A tyrosine on a helix, with acidic, basic and greasy side chains for neighbours, marks this site on a CRM domain-containing protein from the TACK group of archaea. The binder is a nanobody, numbered sequentially along its chain. Nothing here is measured: the structures are modelled, and every outcome is a computed judgement of the interface.

Target: MDKKLRKLKEMVQQRSADVIIGKKGVYEGIINEIKRRLEQKGIIKVKLLKSCIAVEGKDRKELAKYIAQLVNAQLLDIRGRTFVLYKPKEKIRSKHRSKENKFFM

Starting nanobody: QVQLQESGGGLVQPGGSLRLSCAASGFISRIYEMRWYRQAPGEEREFVAFIDLGSGSTNYADSVKGRFTISRDNGKNTLYLQMNSLKPEDTAVYFCVAIDRTAARSWGQGTQVTVSS

Predicted structure:
């Protein structure tokens, strides 16, 4: 992890979570919310309530990896029941390439 | 849309066995995980088991480990829950759930399991 990204991760870890997941678990609406915030901010913190862990049948580390895959983001850190997702924003700059957005993963 | 239809519930004595089935139809090609949940009267819905349809990986609630087995029919759209050594506390409505890549969840109507002497 480069020095700039590590510093950004530490700043995000010091603030309140951008998304909190509770007893409804990892449903479509919350995944869409995570995607939207990642598109806006590039890096976010997610918190898992104990009720989320119970209803999903996955531990906190499994859930973090699972959610990272669902939103196609890099998992940078896991601390307790929180984790940090990262998705770079480089593709916003050019209007000529709107057609390729669906193809790049 | 995915449609799920559970079957195989019923009344059984403690120590007995049942096999639940869940037939999936509709847009099933996008489903990557299937689960069983259960709900007893007056209680919150409880996780029972899941299977990842890609890897075949499974997990179980501690209360059912060693007694219940989740599986699927090879190349077919049917999920199973083999329930052995049944106890009165296993009495509940059992629900089948299918999860697609967008995290959308489709639920069956449920099948009643009653374990009573």
């Amino acid at each position: 992890m480069d020095k700039k990204l590590r510093k950004l991760k530490e700043m995000v870890q010091q603030r309140s979570a951008d998304v909190i997941i509770g007893k409804k678990g990892v449903y479509e609406g919350i995944i869409n919310e995570i995607k939207r915030r990642l598109e806006q901010k590039g890096i976010i913190k997610v918190k898992l309530l104990k009720s989320c862990i119970a209803v999903e049948g996955k531990d906190r580390k499994e859930l973090a990896k699972y959610i990272a895959q669902l939103v196609n983001a890099q998992l940078l850190d896991i601390r307790g029941r929180t984790f940090v997702l990262y998705k770079p924003k480089e593709k916003i700059r050019s209007k000529h390439r709107s057609k390729e957005n669906k193809f790049f993963m | 849309q995915v449609q799920l239809q559970e079957s195989g519930g019923g009344l059984v004595q403690p120590g007995g066995s049942l096999r639940l089935s869940c037939a999936a139809s509709g847009f099933i090609s996008r489903i990557y995980e299937m689960r069983w949940y259960r709900q007893a009267p007056g209680e919150e819905r409880e996780f029972v088991a899941f299977i990842d349809l890609g890897s075949g990986s499974t997990n179980y609630a501690d209360s059912v480990k060693g007694r219940f087995t989740i599986s699927r029919d090879n190349g077919k759209n049917t999920l199973y829950l083999q329930m052995n050594s049944l106890k009165p506390e296993d009495t509940a409505v059992y629900f089948c759930v299918a999860i697609d890549r967008t995290a959308a969840r489709s639920w069956g109507q449920g099948t009643q399991v009653t374990v009573s002497s």

## Step 1: positions 52 and 105

Q: What does D52Y+R105K do to the starting design? In the binder, CDR2's D52 has no lasting contact, while CDR3's R105 hydrogen-bonds to the target's V26 backbone and salt-bridges its E56.

A: The modelled interface improves greatly, and both mutations are kept. K105 repeats arginine's contacts. Y52 hydrogen-bonds to target E62 and lies against Y66, F104 and M105, so its ring probably supplies the gain. Binder E33 and R35 also gain hydrogen bonds to target Y66.

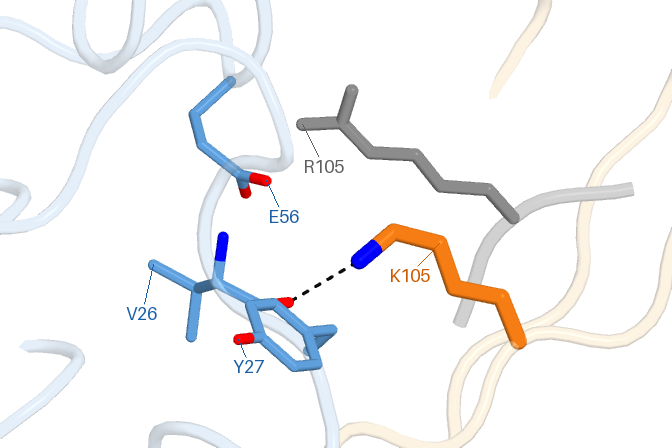
R105K beside target V26, Y27 and E56, with the old side chain gray, the new one orange and target residues blue. Throughout, dashed lines are the polar contacts of just the one model drawn; the text counts only contacts that most of the models share.

## Step 2: positions 54, 55 and 102

Q: How does G54P+S55N+T102K compare? In CDR2, G54 is free and S55 grazes target M105; CDR3's T102 touches and hydrogen-bonds to target E28.

A: The predicted effect is strongly negative. The pose shifts, P54 and N55 find no partner, and K102 touches E28 without the hydrogen bond. That loss, or proline constraining the loop, could be responsible.

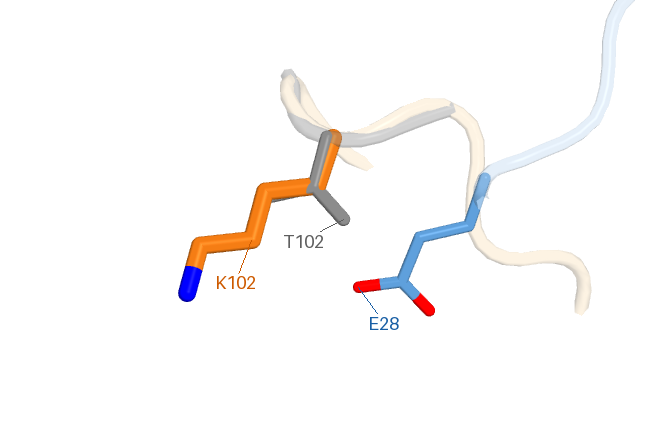
T102K beside target E28.

## Step 3: positions 102 and 103

Q: What about T102Y+A103G? T102 bonds to target E28, and its neighbour A103 nestles against target V26, Y27 and I31.

A: This is a much poorer predicted binder. Both new residues only brush target L70, and G103 also grazes V26. Losing threonine's hydrogen bond and alanine's methyl group probably loosens CDR3.

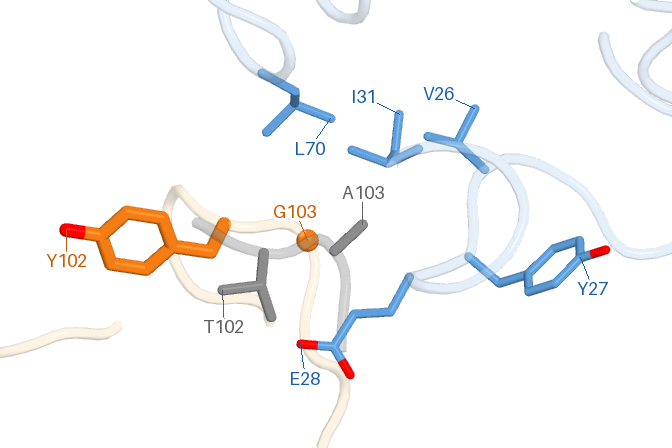
T102Y+A103G with target V26, Y27, E28, I31 and L70.

## Step 4: positions 52 and 54

Q: What follows from Y52F+G54R? Y52 bonds to target E62 and covers Y66, F104 and M105, while G54 has no partner.

A: The prediction is essentially unchanged, and the step 1 design stays. F52 rests against target K58, Y66 and M105, and R54 engages nothing. The ring appears to matter more than its hydroxyl.

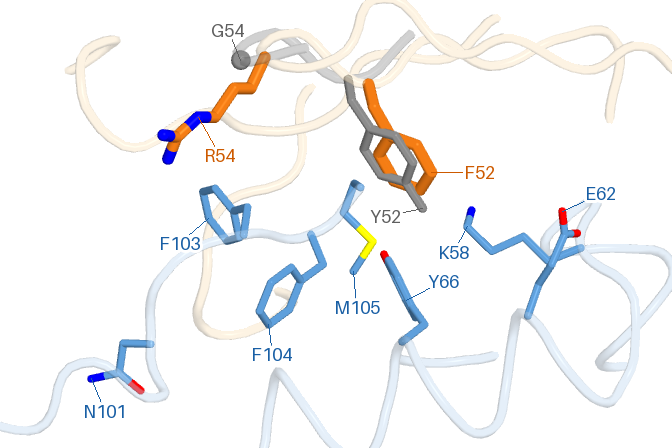
Y52F+G54R near target K58, E62, Y66, F104 and M105.

## Step 5: positions 52 and 57

Q: And Y52E+S57V? This replaces the ring lying against target Y66, along with a CDR2 serine that holds nothing.

A: The modelled interface deteriorates. E52 forms a salt bridge with target K58, V57 stays free, and binder E33 and R35 lose their bonds to Y66. A charge pair seems a poor substitute for aromatic packing.

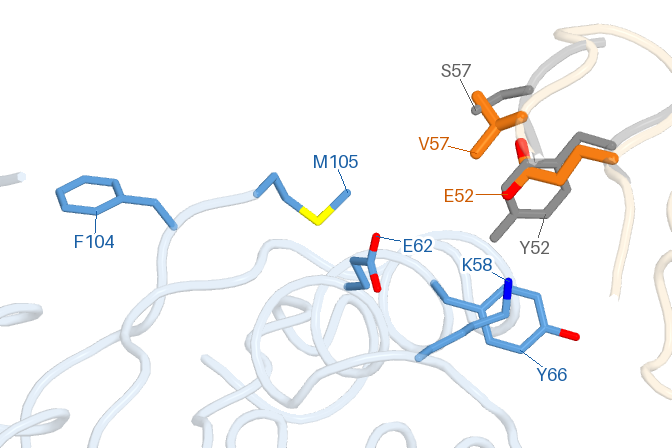
Y52E+S57V near target K58, E62, Y66, F104 and M105.

## Step 6: positions 30 and 57

Q: What does R30S+S57Q do, given that neither R30 in CDR1 nor S57 keeps hold of the target?

A: It gives a better predicted binder, now the best design so far. S30 stays free, while Q57 hydrogen-bonds to target E62, plausibly through its longer reach. Binder Y32 and R101 also meet target F103, and binder G54 bonds to the M105 backbone.

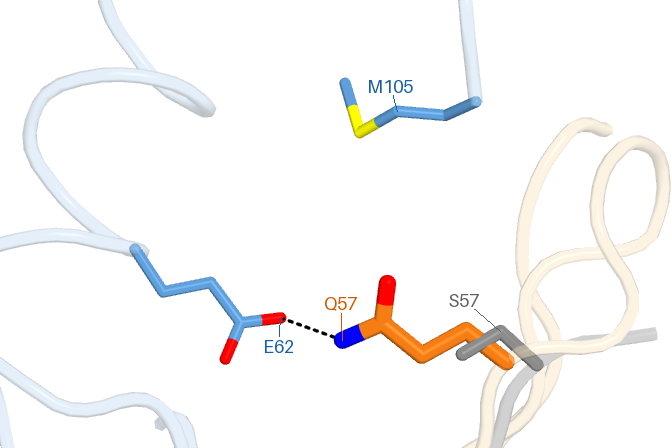
S57Q with target E62 and M105.

## Step 7: positions 33 and 35

Q: How does E33R+R35Y fare? In CDR1, E33 salt-bridges target K58, and R35 salt-bridges target E56 while sitting near K58's like charge. Both hydrogen-bond to target Y66.

A: The predicted effect is severely negative, and the model cannot place the binder reliably. Presumably the old pair matched the target's charges, which these replacements cannot do.

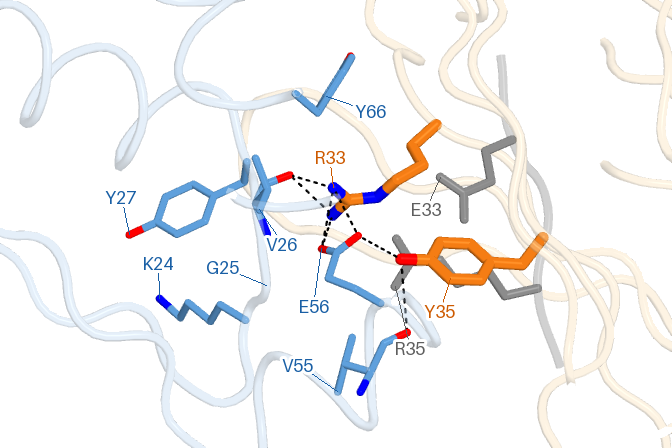
E33R+R35Y with target V26, Y27, V55, E56 and Y66.

## Step 8: positions 52 and 57

Q: What comes of Y52N+Q57S? Both old residues bond to target E62, and Y52 now leans on K58, Y66 and M105.

A: The modelled interface deteriorates sharply. Neither replacement holds the target, and binder Y32 loses several contacts. Both side chains are probably too short to bridge the gap.

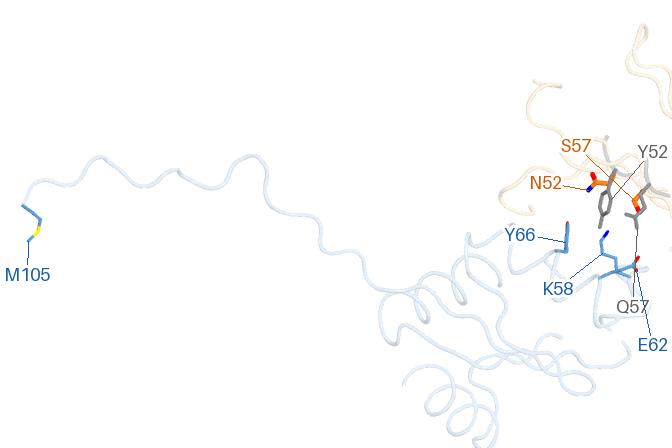
Y52N+Q57S near target K58, E62, Y66 and M105.

## Step 9: positions 103 and 105

Q: What happens with A103R+K105D? Binder A103 rests against target Y27 and I31, and K105 holds the V26 backbone and E56.

A: The result is a far poorer predicted binder. R103 takes over the bonds to V26 and E56, but D105 holds nothing and binder Y32 loses contacts. Aspartate is likely repelled by E56, and moving the positive charge may displace the loop.

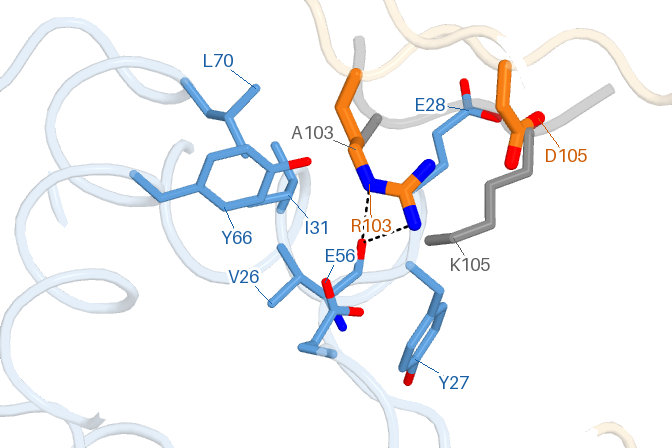
A103R+K105D with target V26, Y27, I31, E56 and L70.

## Step 10: positions 52 and 105

Q: Where does Y52Q+K105R lead? Y52 contacts target K58, E62, Y66 and M105, and binder K105 holds target V26 and E56.

A: The predicted effect is large and negative. R105 preserves both interactions, whereas Q52 merely skims target K58, so the missing ring is the likelier cause.

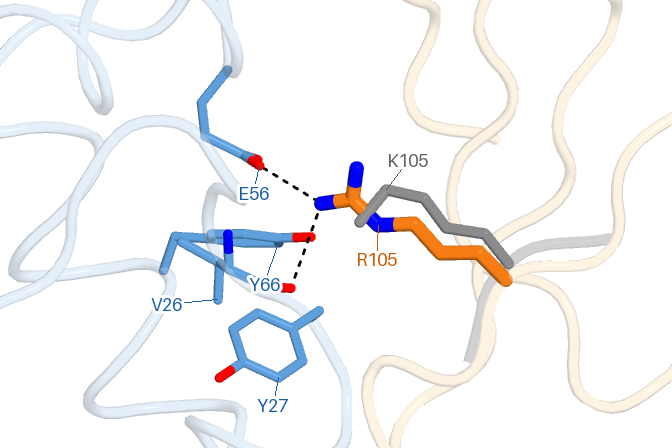
K105R with target V26, Y27, E56 and Y66.

## Step 11: positions 32 and 53

Q: What does Y32A+L53F bring? CDR1's Y32 hydrogen-bonds to target Y66 and lies against it, L70, F103 and M105. CDR2's L53 grazes target M105.

A: A poorer predicted binder emerges. Neither new residue engages the target, and binder E33 and R35 lose their bonds to Y66. Alanine may be too small for this greasy patch, though F53 could share the blame.

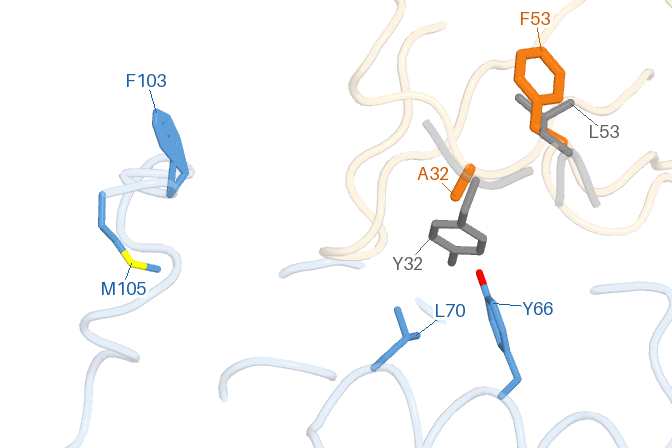
Y32A+L53F near target Y66, L70, F103 and M105.

## Step 12: positions 32, 33 and 35

Q: How about Y32W+E33D+R35H? All three old residues bond to target Y66, and E33 and R35 also pair with target K58 and E56, respectively.

A: The modelled interface deteriorates badly, leaving no trustworthy placement. Aspartate shortens the reach, histidine is mostly uncharged and tryptophan adds bulk; any of these might contribute.

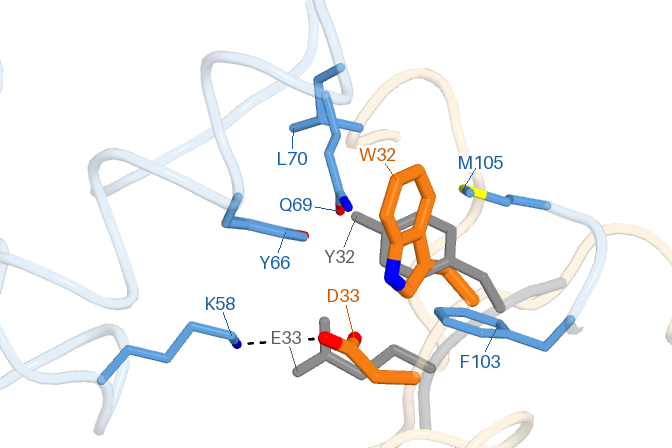
Y32W+E33D with target K58, Y66, L70, F103 and M105.

## Step 13: positions 53, 102 and 105

Q: What results from L53Y+T102L+K105L? L53 brushes target M105, T102 bonds to target E28, and binder K105 holds target V26 and E56.

A: The predicted effect is heavily negative. Y53 finds no partner, and the leucines make only glancing contacts. Their side chains can form neither hydrogen bonds nor salt bridges, which probably matters beside these glutamates.

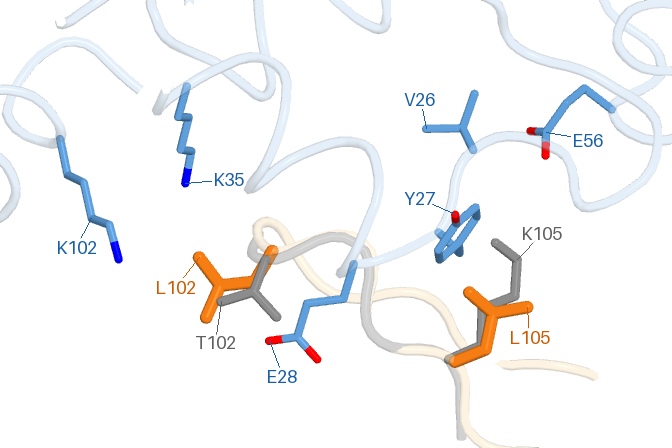
T102L+K105L with target V26, Y27, E28, K35, E56 and K102.

## Step 14: positions 53 and 55

Q: What does L53F+S55G do, when both old CDR2 residues only skim target M105?

A: It makes a poorer predicted binder. Neither replacement holds the target, and binder Y32 trades its bond to Y66 for one to Q69 while leaving F103 and M105. The local contacts offer little explanation.

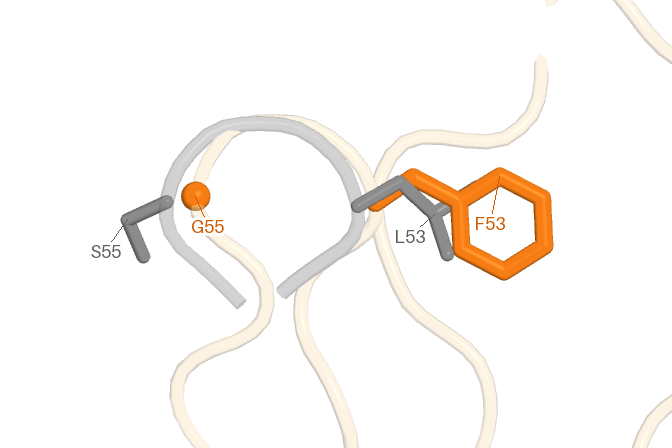
L53F+S55G, with no target residue close enough to be drawn.

## Step 15: positions 32, 50 and 99

Q: How does Y32I+F50S+I99V compare? Y32 contacts target Y66, L70, F103 and M105, CDR2's F50 leans on target K58, and CDR3's I99 grazes Y66.

A: The modelled interface improves, and all three mutations are carried forward. I32 retains only target M105, while S50 and V99 brush K58 and Y66, respectively. Binder Y52 gains a hydrogen bond to K58, and binder N59 switches from the target's G57 backbone to E62. Smaller side chains may let CDR2 settle differently, but no single mutation can be credited.

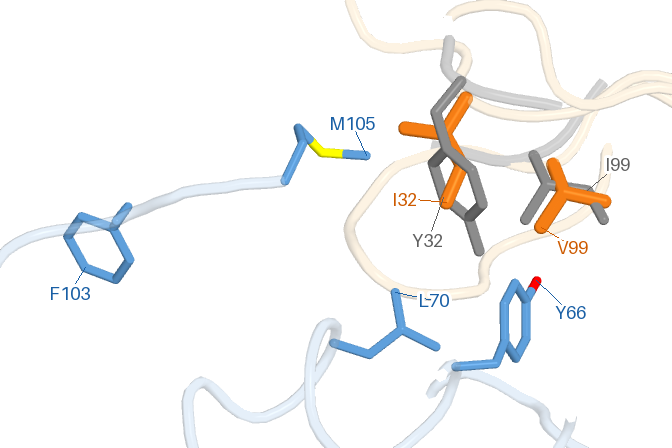
Y32I+I99V near target Y66, L70, F103 and M105.

## Step 16: positions 35 and 52

Q: What does R35Y+Y52L do? R35 pairs with target E56 and bonds to Y66, while Y52 lies against target K58, E62 and Y66, bonding to the first two.

A: The predicted effect is strongly negative. Y35 hydrogen-bonds to E56 and K58, L52 keeps only Y66, and binder K105 loses its bond to target V26. The new bonds apparently cannot replace a salt bridge and the ring at 52.

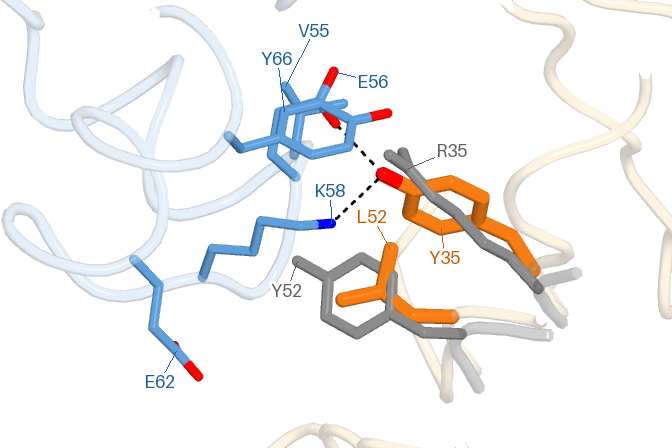
R35Y+Y52L with target V55, E56, K58, E62 and Y66.

## What the target wants

The best design overall comes from step 15 and carries R30S+Y32I+F50S+D52Y+S57Q+I99V+R105K. It is a far better predicted binder than the start, with a confidently modelled interface.

Final nanobody: QVQLQESGGGLVQPGGSLRLSCAASGFISSIIEMRWYRQAPGEEREFVASIYLGSGQTNYADSVKGRFTISRDNGKNTLYLQMNSLKPEDTAVYFCVAVDRTAAKSWGQGTQVTVSS

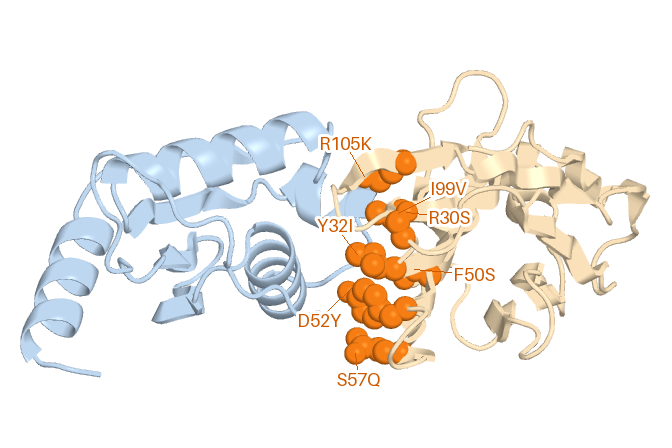
The final complex, target pale blue and binder pale orange, with side chains that differ from the start as orange spheres.

The predictions favor an aromatic ring at binder position 52, against target K58 and Y66, with Q57 and N59 nearby donating hydrogen bonds to target E62. They favor matched charges: binder E33 for target K58, and R35 plus lysine or arginine at 105 for target E56.

In CDR3, the models prefer small residues, with T102 bonding to target E28 and A103 against V26 and Y27. Binder I32 supplies a hydrophobic contact with target M105, while framework Y37 and F47 cover the target's V55 to G57 stretch.

The changes to avoid, all tested only in combinations, are non-aromatic residues at 52, disruption of the E33 and R35 pair, loss of the positive charge at 105, and larger residues at 53 or 102.